# Remodelling a nanobody against the UPF0102 protein DBX63_05305

The target was DBX63_05305, a UPF0102 family protein from Clostridia, and the sequence used may represent a single domain of it.

Target sequence: MNRRELGALGEALALRYMQERGFVLLAKNYRALRCEIDLVLRDGKTIVFAEVKTRAASSAYGLGREAVTAAKQRNIAKAAAAYLAAYSLYDACVRFDVLEVDAANNSVTHIPGAFTL

Starting nanobody (VHH) sequence: QVQLVESGGGSVQAGGSLRLSCAASGKTSSIKVMGWFRQAPGKEREGVAALITGSGKTYYADSVKGRFTVSLDNAKNTVYLQMNSLKPEDTALYYCAASDFPPELPNLENHVDYWGQGTQVTVSA

Here is the predicted structure of the unmutated complex.
Amino acid sequence: MNRRELGALGEALALRYMQERGFVLLAKNYRALRCEIDLVLRDGKTIVFAEVKTRAASSAYGLGREAVTAAKQRNIAKAAAAYLAAYSLYDACVRFDVLEVDAANNSVTHIPGAFTL
Amino acid sequence: QVQLVESGGGSVQAGGSLRLSCAASGKTSSIKVMGWFRQAPGKEREGVAALITGSGKTYYADSVKGRFTVSLDNAKNTVYLQMNSLKPEDTALYYCAASDFPPELPNLENHVDYWGQGTQVTVSA
Repeated sequence: MNRRELGALGEALALRYMQERGFVLLAKNYRALRCEIDLVLRDGKTIVFAEVKTRAASSAYGLGREAVTAAKQRNIAKAAAAYLAAYSLYDACVRFDVLEVDAANNSVTHIPGAFTL
Repeated sequence: QVQLVESGGGSVQAGGSLRLSCAASGKTSSIKVMGWFRQAPGKEREGVAALITGSGKTYYADSVKGRFTVSLDNAKNTVYLQMNSLKPEDTALYYCAASDFPPELPNLENHVDYWGQGTQVTVSA
């Protein structure tokens, strides 16, 4: 499985995991200002911007467990602001989550509020 | 804090037309999408049409494309469903629906924050 296929599988697993728990998909692979958000979801009245980190079966440990870098956080924040502006969601509650996917075990670890701005 | 009131339902022969209205009141400035669902006896409720209030973009179920038109009067906070070329299978209780969030079809029902009471549409052969 190449890296693009692994990423697509990881995003599908993460999305299914979140939908089973009552999150509703608002956008997938949202692109703005040359930045991308893997999943935009709603949790009740909160908009959740989620980064999906997937590791392959051959990974011994933790590659998908790395913290989201400050640069990545800034890029996600830029795309999130663009999303909110595009839909006039200026007063919405927002949260930034991380979804760690272990593709070998089809398991997802959800880290709510993984970073703030 | 939003109320939705439907009107315009009734009985019509196949091939006929009806126009449904749904007036929104209360904190309507938060509404990002308005639309219509329907439920026939013994069936699950299904999405029919939706409109994004900001952009005016519309979405339709395949079964109604080309026959139904959703539109919005922003001044009245009222969404309409013009139903043309009606068929007996269009018989259902039609619900107005609205959400504070943009929809993603086909998952629109999961986005709904406010439901109307429903208005009956009956299409006889």

The site on the target comprised a strand running from Val24 to Lys28, further strand residues Arg42 and Ile47, helical Tyr83 and Tyr87, and loop residues Gly44, Lys45, Ser88 and Leu89. Numbering is sequential along each chain and follows no antibody scheme.

All structures and outcomes were computed, and none was measured experimentally. Each mutant was built on, and compared with, the best design up to that point, called the working design. At the outset this was the starting nanobody, which could not be placed reliably on the target.

## S99K+D100E

The S99K+D100E substitutions compromised predicted affinity for the target. They added a positive charge to CDR3 and lengthened the acidic side chain beside it. Neither parent nor mutant had a dependable binding mode, so contacts could not explain the loss, and the starting sequence was retained.

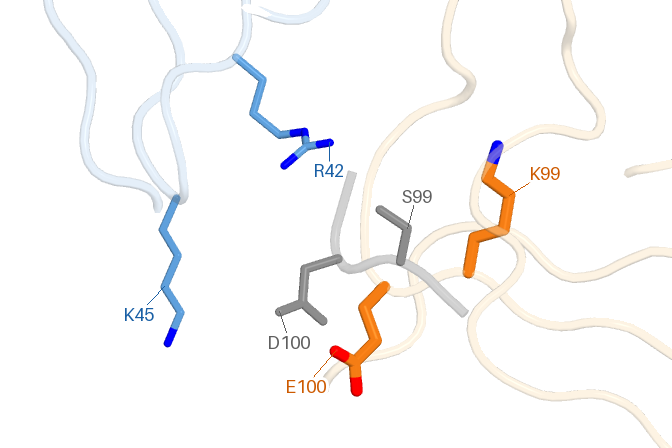
S99K+D100E is shown with the old side chains in gray, the new ones in orange, and target Arg42 and Lys45 in blue. Only one of the repeated predictions is pictured each time, with dashes for its possible hydrogen bonds; the description keeps to bonds found in a majority of the models.

## E104Y

With E104Y swapped in, the nanobody ended up a stronger predicted binder. Whereas the Glu104 parent had no settled position, Tyr104 in CDR3 lay against target Leu25, Leu26, Ala27 and Lys28. An aromatic ring probably suited this largely nonpolar stretch better than a carboxylate, which is costly to remove from water. This mutant became the working design.

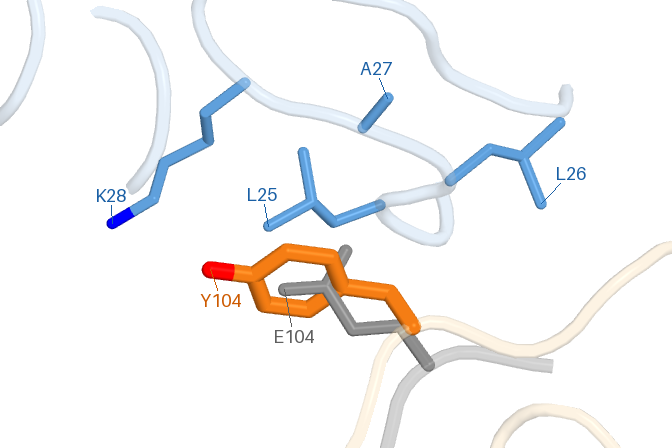
E104Y is shown beside target Leu25, Leu26, Ala27 and Lys28.

## Y104A

The prediction placed Y104A below the working design. Tyrosine had covered target Leu25 through Lys28, but alanine only grazed Val24 and Leu25. Binder Phe101 also lost its contact with target Leu26, and a new contact between binder His111 and target Val24 did not compensate. The ring therefore seemed both to supply buried surface and to help position the rest of the loop, and Tyr104 stayed.

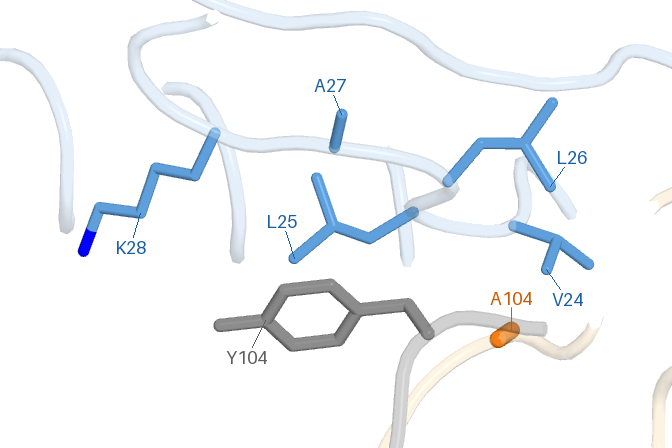
Y104A is shown along the target strand from Val24 to Lys28.

## S99T+Y104V

The S99T+Y104V pair severely compromised modelled affinity. In the parent, CDR3 Ser99 had brushed target Arg42 while Tyr104 lay along the strand; the mutant could not be docked convincingly and was dropped. Valine may have been too short to replace the ring, though the added branch at position 99 could also have contributed.

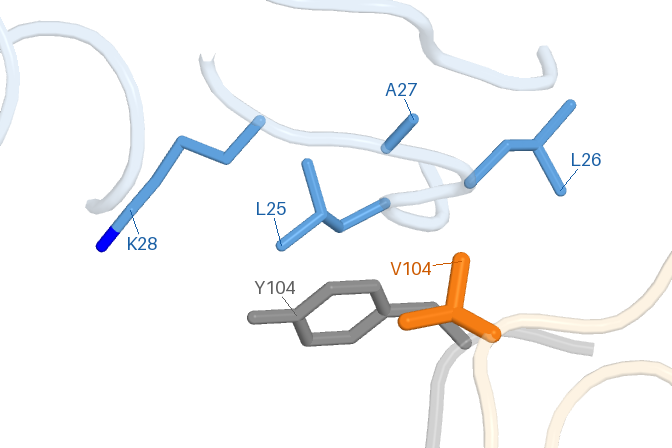
Y104V is shown with target Leu25 through Lys28.

## F101Y+N107L

Swapping in F101Y+N107L gave a much stronger predicted binder. Like the phenylalanine before it, Tyr101 in CDR3 rested against target Arg42, Lys45 and Ile47, but it gave up Leu26 and formed a hydrogen bond to the Lys45 backbone. Binder residue 107, further along the loop, made no persistent target contact as either asparagine or leucine.

Elsewhere, binder Lys32 gained contact with target Tyr87, binder Ser99 hydrogen bonded to target Arg42, and the Tyr104 backbone bonded to that of target Leu25. Binder Asp100 lost a salt bridge to target Lys45, and binder Pro102 lost contact with target Leu89. The loop appeared to have reseated, and neither substitution could be credited alone. Both were carried forward.

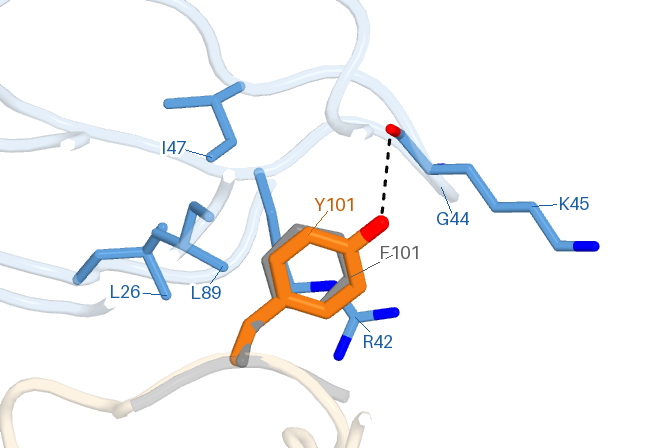
F101Y is shown among target Leu26, Arg42, Gly44, Lys45, Ile47 and Leu89.

## P102L+Y104L

The calculation put P102L+Y104L far below the working design. Binder Pro102 had leaned on target Tyr87, while Tyr104 had combined side-chain packing with main-chain hydrogen bonds to target Leu25 and Leu26. No reliable complex remained, perhaps because the loop had lost both a rigid proline and a flat ring. Neither substitution was kept.

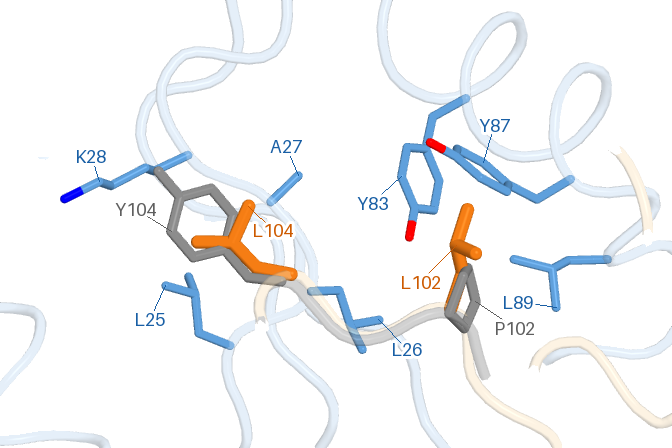
P102L+Y104L is laid onto the earlier design's pose, with target Leu25 through Lys28, Tyr83, Tyr87 and Leu89.

## D100E+N110S

The D100E+N110S substitutions sharply reduced computed affinity. Binder residue 100 only skimmed target Leu89 before and after, while shortening CDR3 Asn110 to serine loosened its contact with target Val24. These small differences did not account for so large a loss. The mutant was set aside.

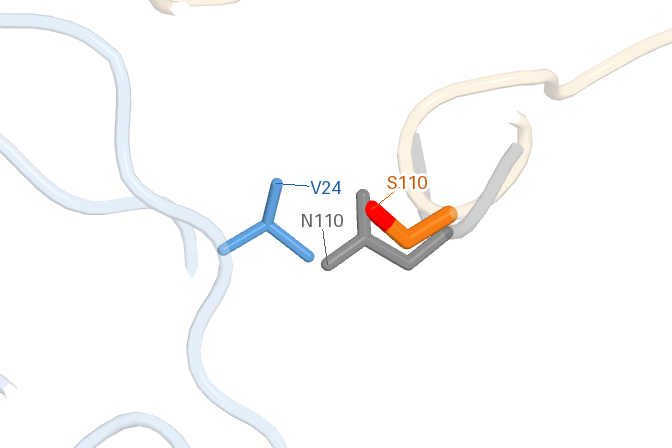
N110S is shown next to target Val24.

## P102G+N110Q

With P102G+N110Q, the nanobody ended up a far weaker predicted binder. Binder Pro102 had sat against target Tyr87 and binder Asn110 against target Val24, but the mutant had no trustworthy placement. Glycine may have made the loop too flexible, although the longer glutamine could have shared the blame. The working design was unchanged.

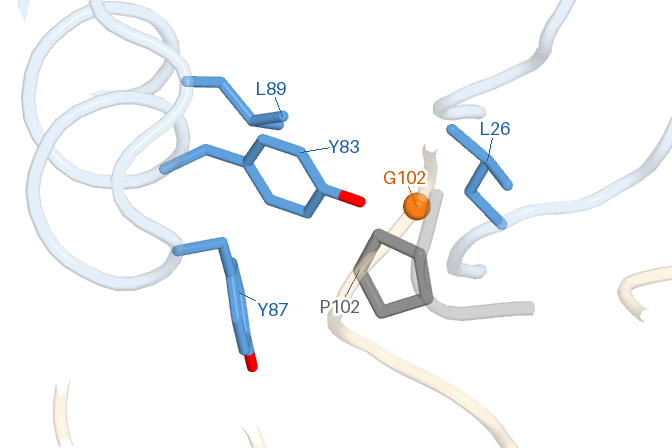
P102G is shown with target Leu26, Tyr83, Tyr87 and Leu89.

## D100Y+Y104I

Modelling ranked D100Y+Y104I far beneath the working design. Binder Asp100 had only a glancing contact with target Leu89, whereas Tyr104 had engaged the strand extensively. The mutant lacked a credible binding mode and was discarded. Branched isoleucine was plausibly a poor substitute for the ring, but the new bulk at position 100 confounded that reading.

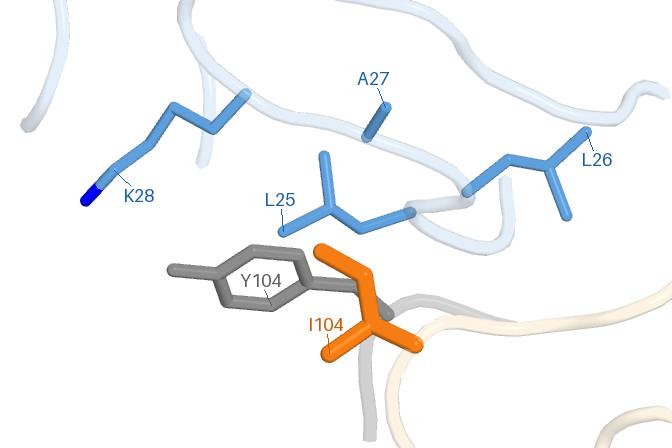
Y104I is shown against target Leu25 through Lys28.

## D100S+P103E

The D100S+P103E pair greatly compromised predicted affinity. Binder Asp100 had been in light contact with target Leu89, as had binder Pro103 with target Leu25 and Leu26, yet replacing them left the complex undefined. This suggested that the proline's hold on loop shape, or the placement of negative charge, mattered more than direct contact. Both original residues stayed.

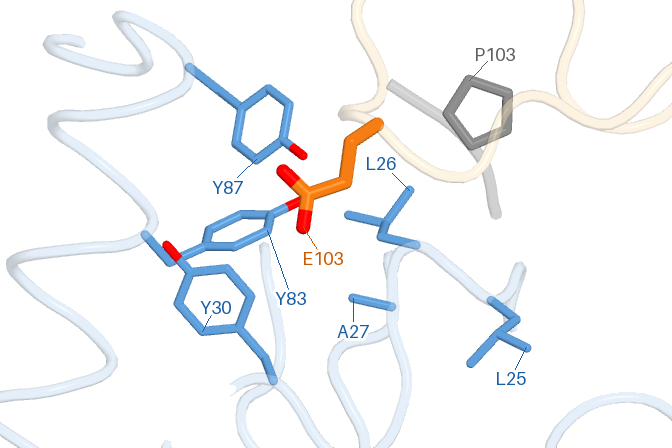
P103E is overlaid on the earlier design's pose, with target Leu25, Leu26, Ala27, Tyr30, Tyr83 and Tyr87.

## Y101F+D113E

Introducing Y101F+D113E made the nanobody a stronger binder in the model. Restored Phe101 gave up the hydrogen bond to the target Lys45 backbone, but added target Leu26 and Leu89 to its contacts with Arg42, Lys45 and Ile47. Late in CDR3, Asp113 had formed a salt bridge with target Arg42; Glu113 kept it, packed against that arginine and also bridged to target Lys45, presumably through its extra reach.

Binder Asp100 regained its salt bridge to target Lys45, while binder Lys32 left target Tyr87 and binder Ser99 lost its hydrogen bond to target Arg42. Broader nonpolar packing, better charge pairing or both could have produced the gain. This became the working design.

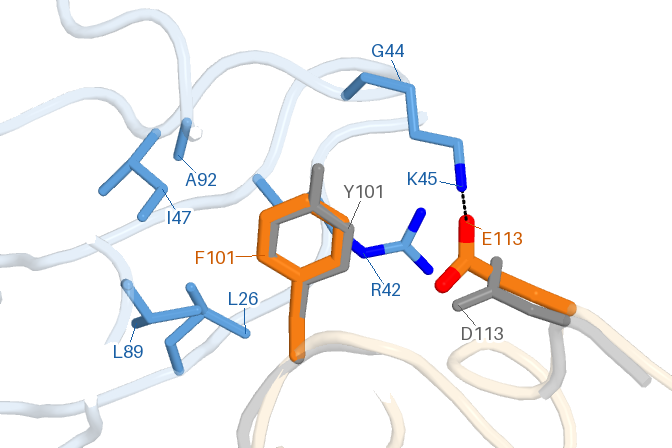
Y101F+D113E is shown with target Leu26, Arg42, Gly44, Lys45, Ile47, Leu89 and Ala92.

## N110G+Y114F

The prediction placed N110G+Y114F far below the working design. Binder residue 110 stayed in marginal contact with target Val24 and Arg42. At the end of CDR3, Tyr114 had hydrogen bonded to target Lys45, whereas Phe114, lacking the hydroxyl, made no lasting contact. The missing bond or the added flexibility of glycine may have been responsible, and the pair was rejected.

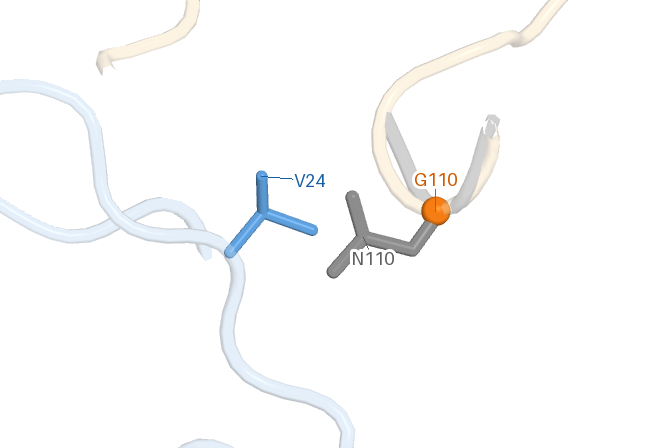
N110G is shown near target Val24.

## P103N+Y104F

The P103N+Y104F substitutions badly compromised expected affinity. Binder Pro103 had lightly touched target Leu25 and Leu26, next to the strand contacts of Tyr104, and the mutant could no longer be positioned with confidence. Keeping an aromatic ring was thus insufficient here, though loss of the hydroxyl could not be separated from loss of the proline. Neither change was adopted.

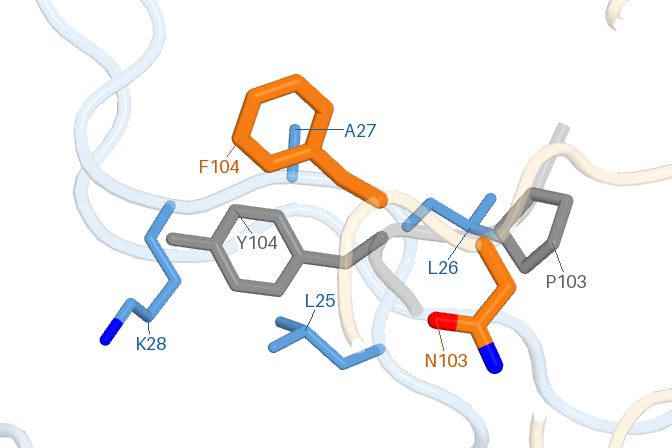
P103N+Y104F is superimposed on the earlier design's pose, with target Leu25 through Lys28.

## F101L+Y104W

With F101L+Y104W swapped in, the nanobody ended up a much weaker predicted binder. Binder Phe101 had nestled among target Leu26, Arg42, Lys45, Ile47 and Leu89, with Tyr104 on the strand, but no convincing complex survived. Leucine may have underfilled the first site, or tryptophan fitted the second poorly. The working design stood.

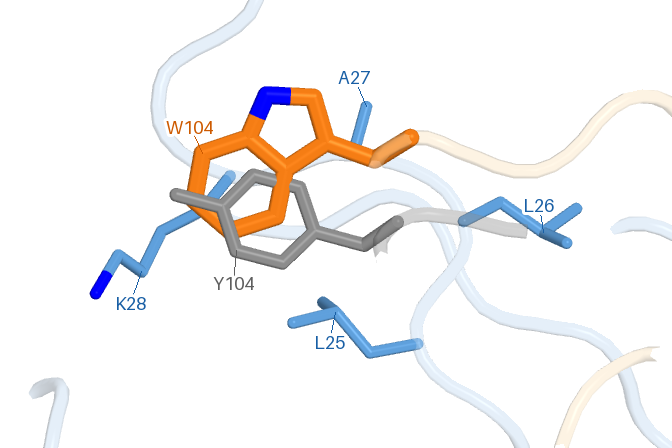
Y104W is shown alongside target Leu25 through Lys28.

## Y104E+E113D

The calculation ranked Y104E+E113D far below the working design. Glu104 kept the main-chain hydrogen bonds to target Leu25 and Leu26 and still lay against Leu25 through Ala27, but lost Lys28. Asp113 retained only the salt bridge to target Arg42, and binder Phe101 lost target Leu89. Binder Ser99 regained its hydrogen bond to target Arg42 and binder Asn110 settled against target Val24, without offsetting the losses. Backbone pairing alone was apparently not enough, and the mutant was dropped.

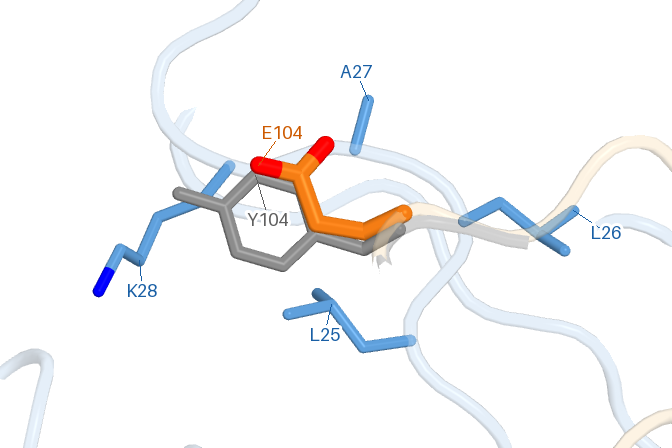
Y104E is shown with target Leu25, Leu26, Ala27 and Lys28.

## The resulting design and what the target favored

The best design carried E104Y+N107L+D113E, with position 101 back at its original phenylalanine. It ranked far above the start and had a confidently predicted interface.

Final sequence: QVQLVESGGGSVQAGGSLRLSCAASGKTSSIKVMGWFRQAPGKEREGVAALITGSGKTYYADSVKGRFTVSLDNAKNTVYLQMNSLKPEDTALYYCAASDFPPYLPLLENHVEYWGQGTQVTVSA

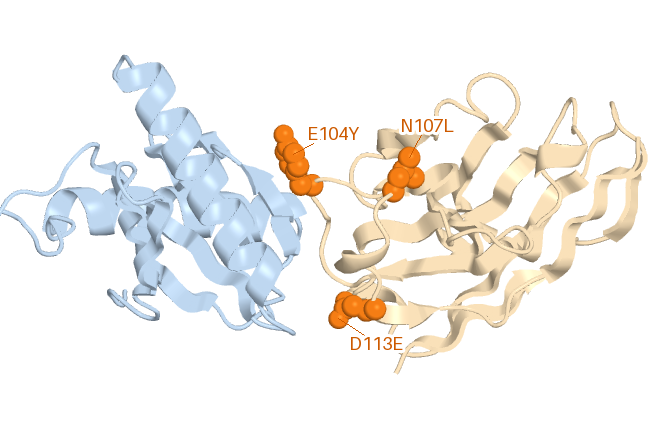
The whole final complex is shown with the target in pale blue, the binder in pale orange, and side chains that differ from the start as orange spheres.

The predictions favored an interface carried by CDR3 aromatic residues. Tyr104 covered target Leu25 through Lys28 and paired with the strand backbone, while Phe101 packed among target Leu26, Arg42, Lys45, Ile47 and Leu89; tyrosine was also accommodated at 101. The target's basic residues were best met by acidic and polar partners: binder Glu113 reached Arg42 and Lys45, binder Asp100 and Tyr114 engaged Lys45, and binder His111 made a backbone hydrogen bond to Arg42. Binder Pro102 rested on target Tyr87, and Lys32 of CDR1 on target Ser88 and Leu89. Binder Leu107 accompanied a large gain, but its own role remained unresolved.

The predictions disfavored alanine or glutamate at binder position 104, the only position tested alone, and every paired change that removed Tyr104 also lost ground. So did pairs that replaced Asp100, Pro102, Pro103, Asn110 or Tyr114, although individual blame was uncertain. Overall, they favored a tyrosine on the target strand, an aromatic ring at 101 with the intervening prolines intact, and an acid at 113 long enough to reach both target Arg42 and Lys45.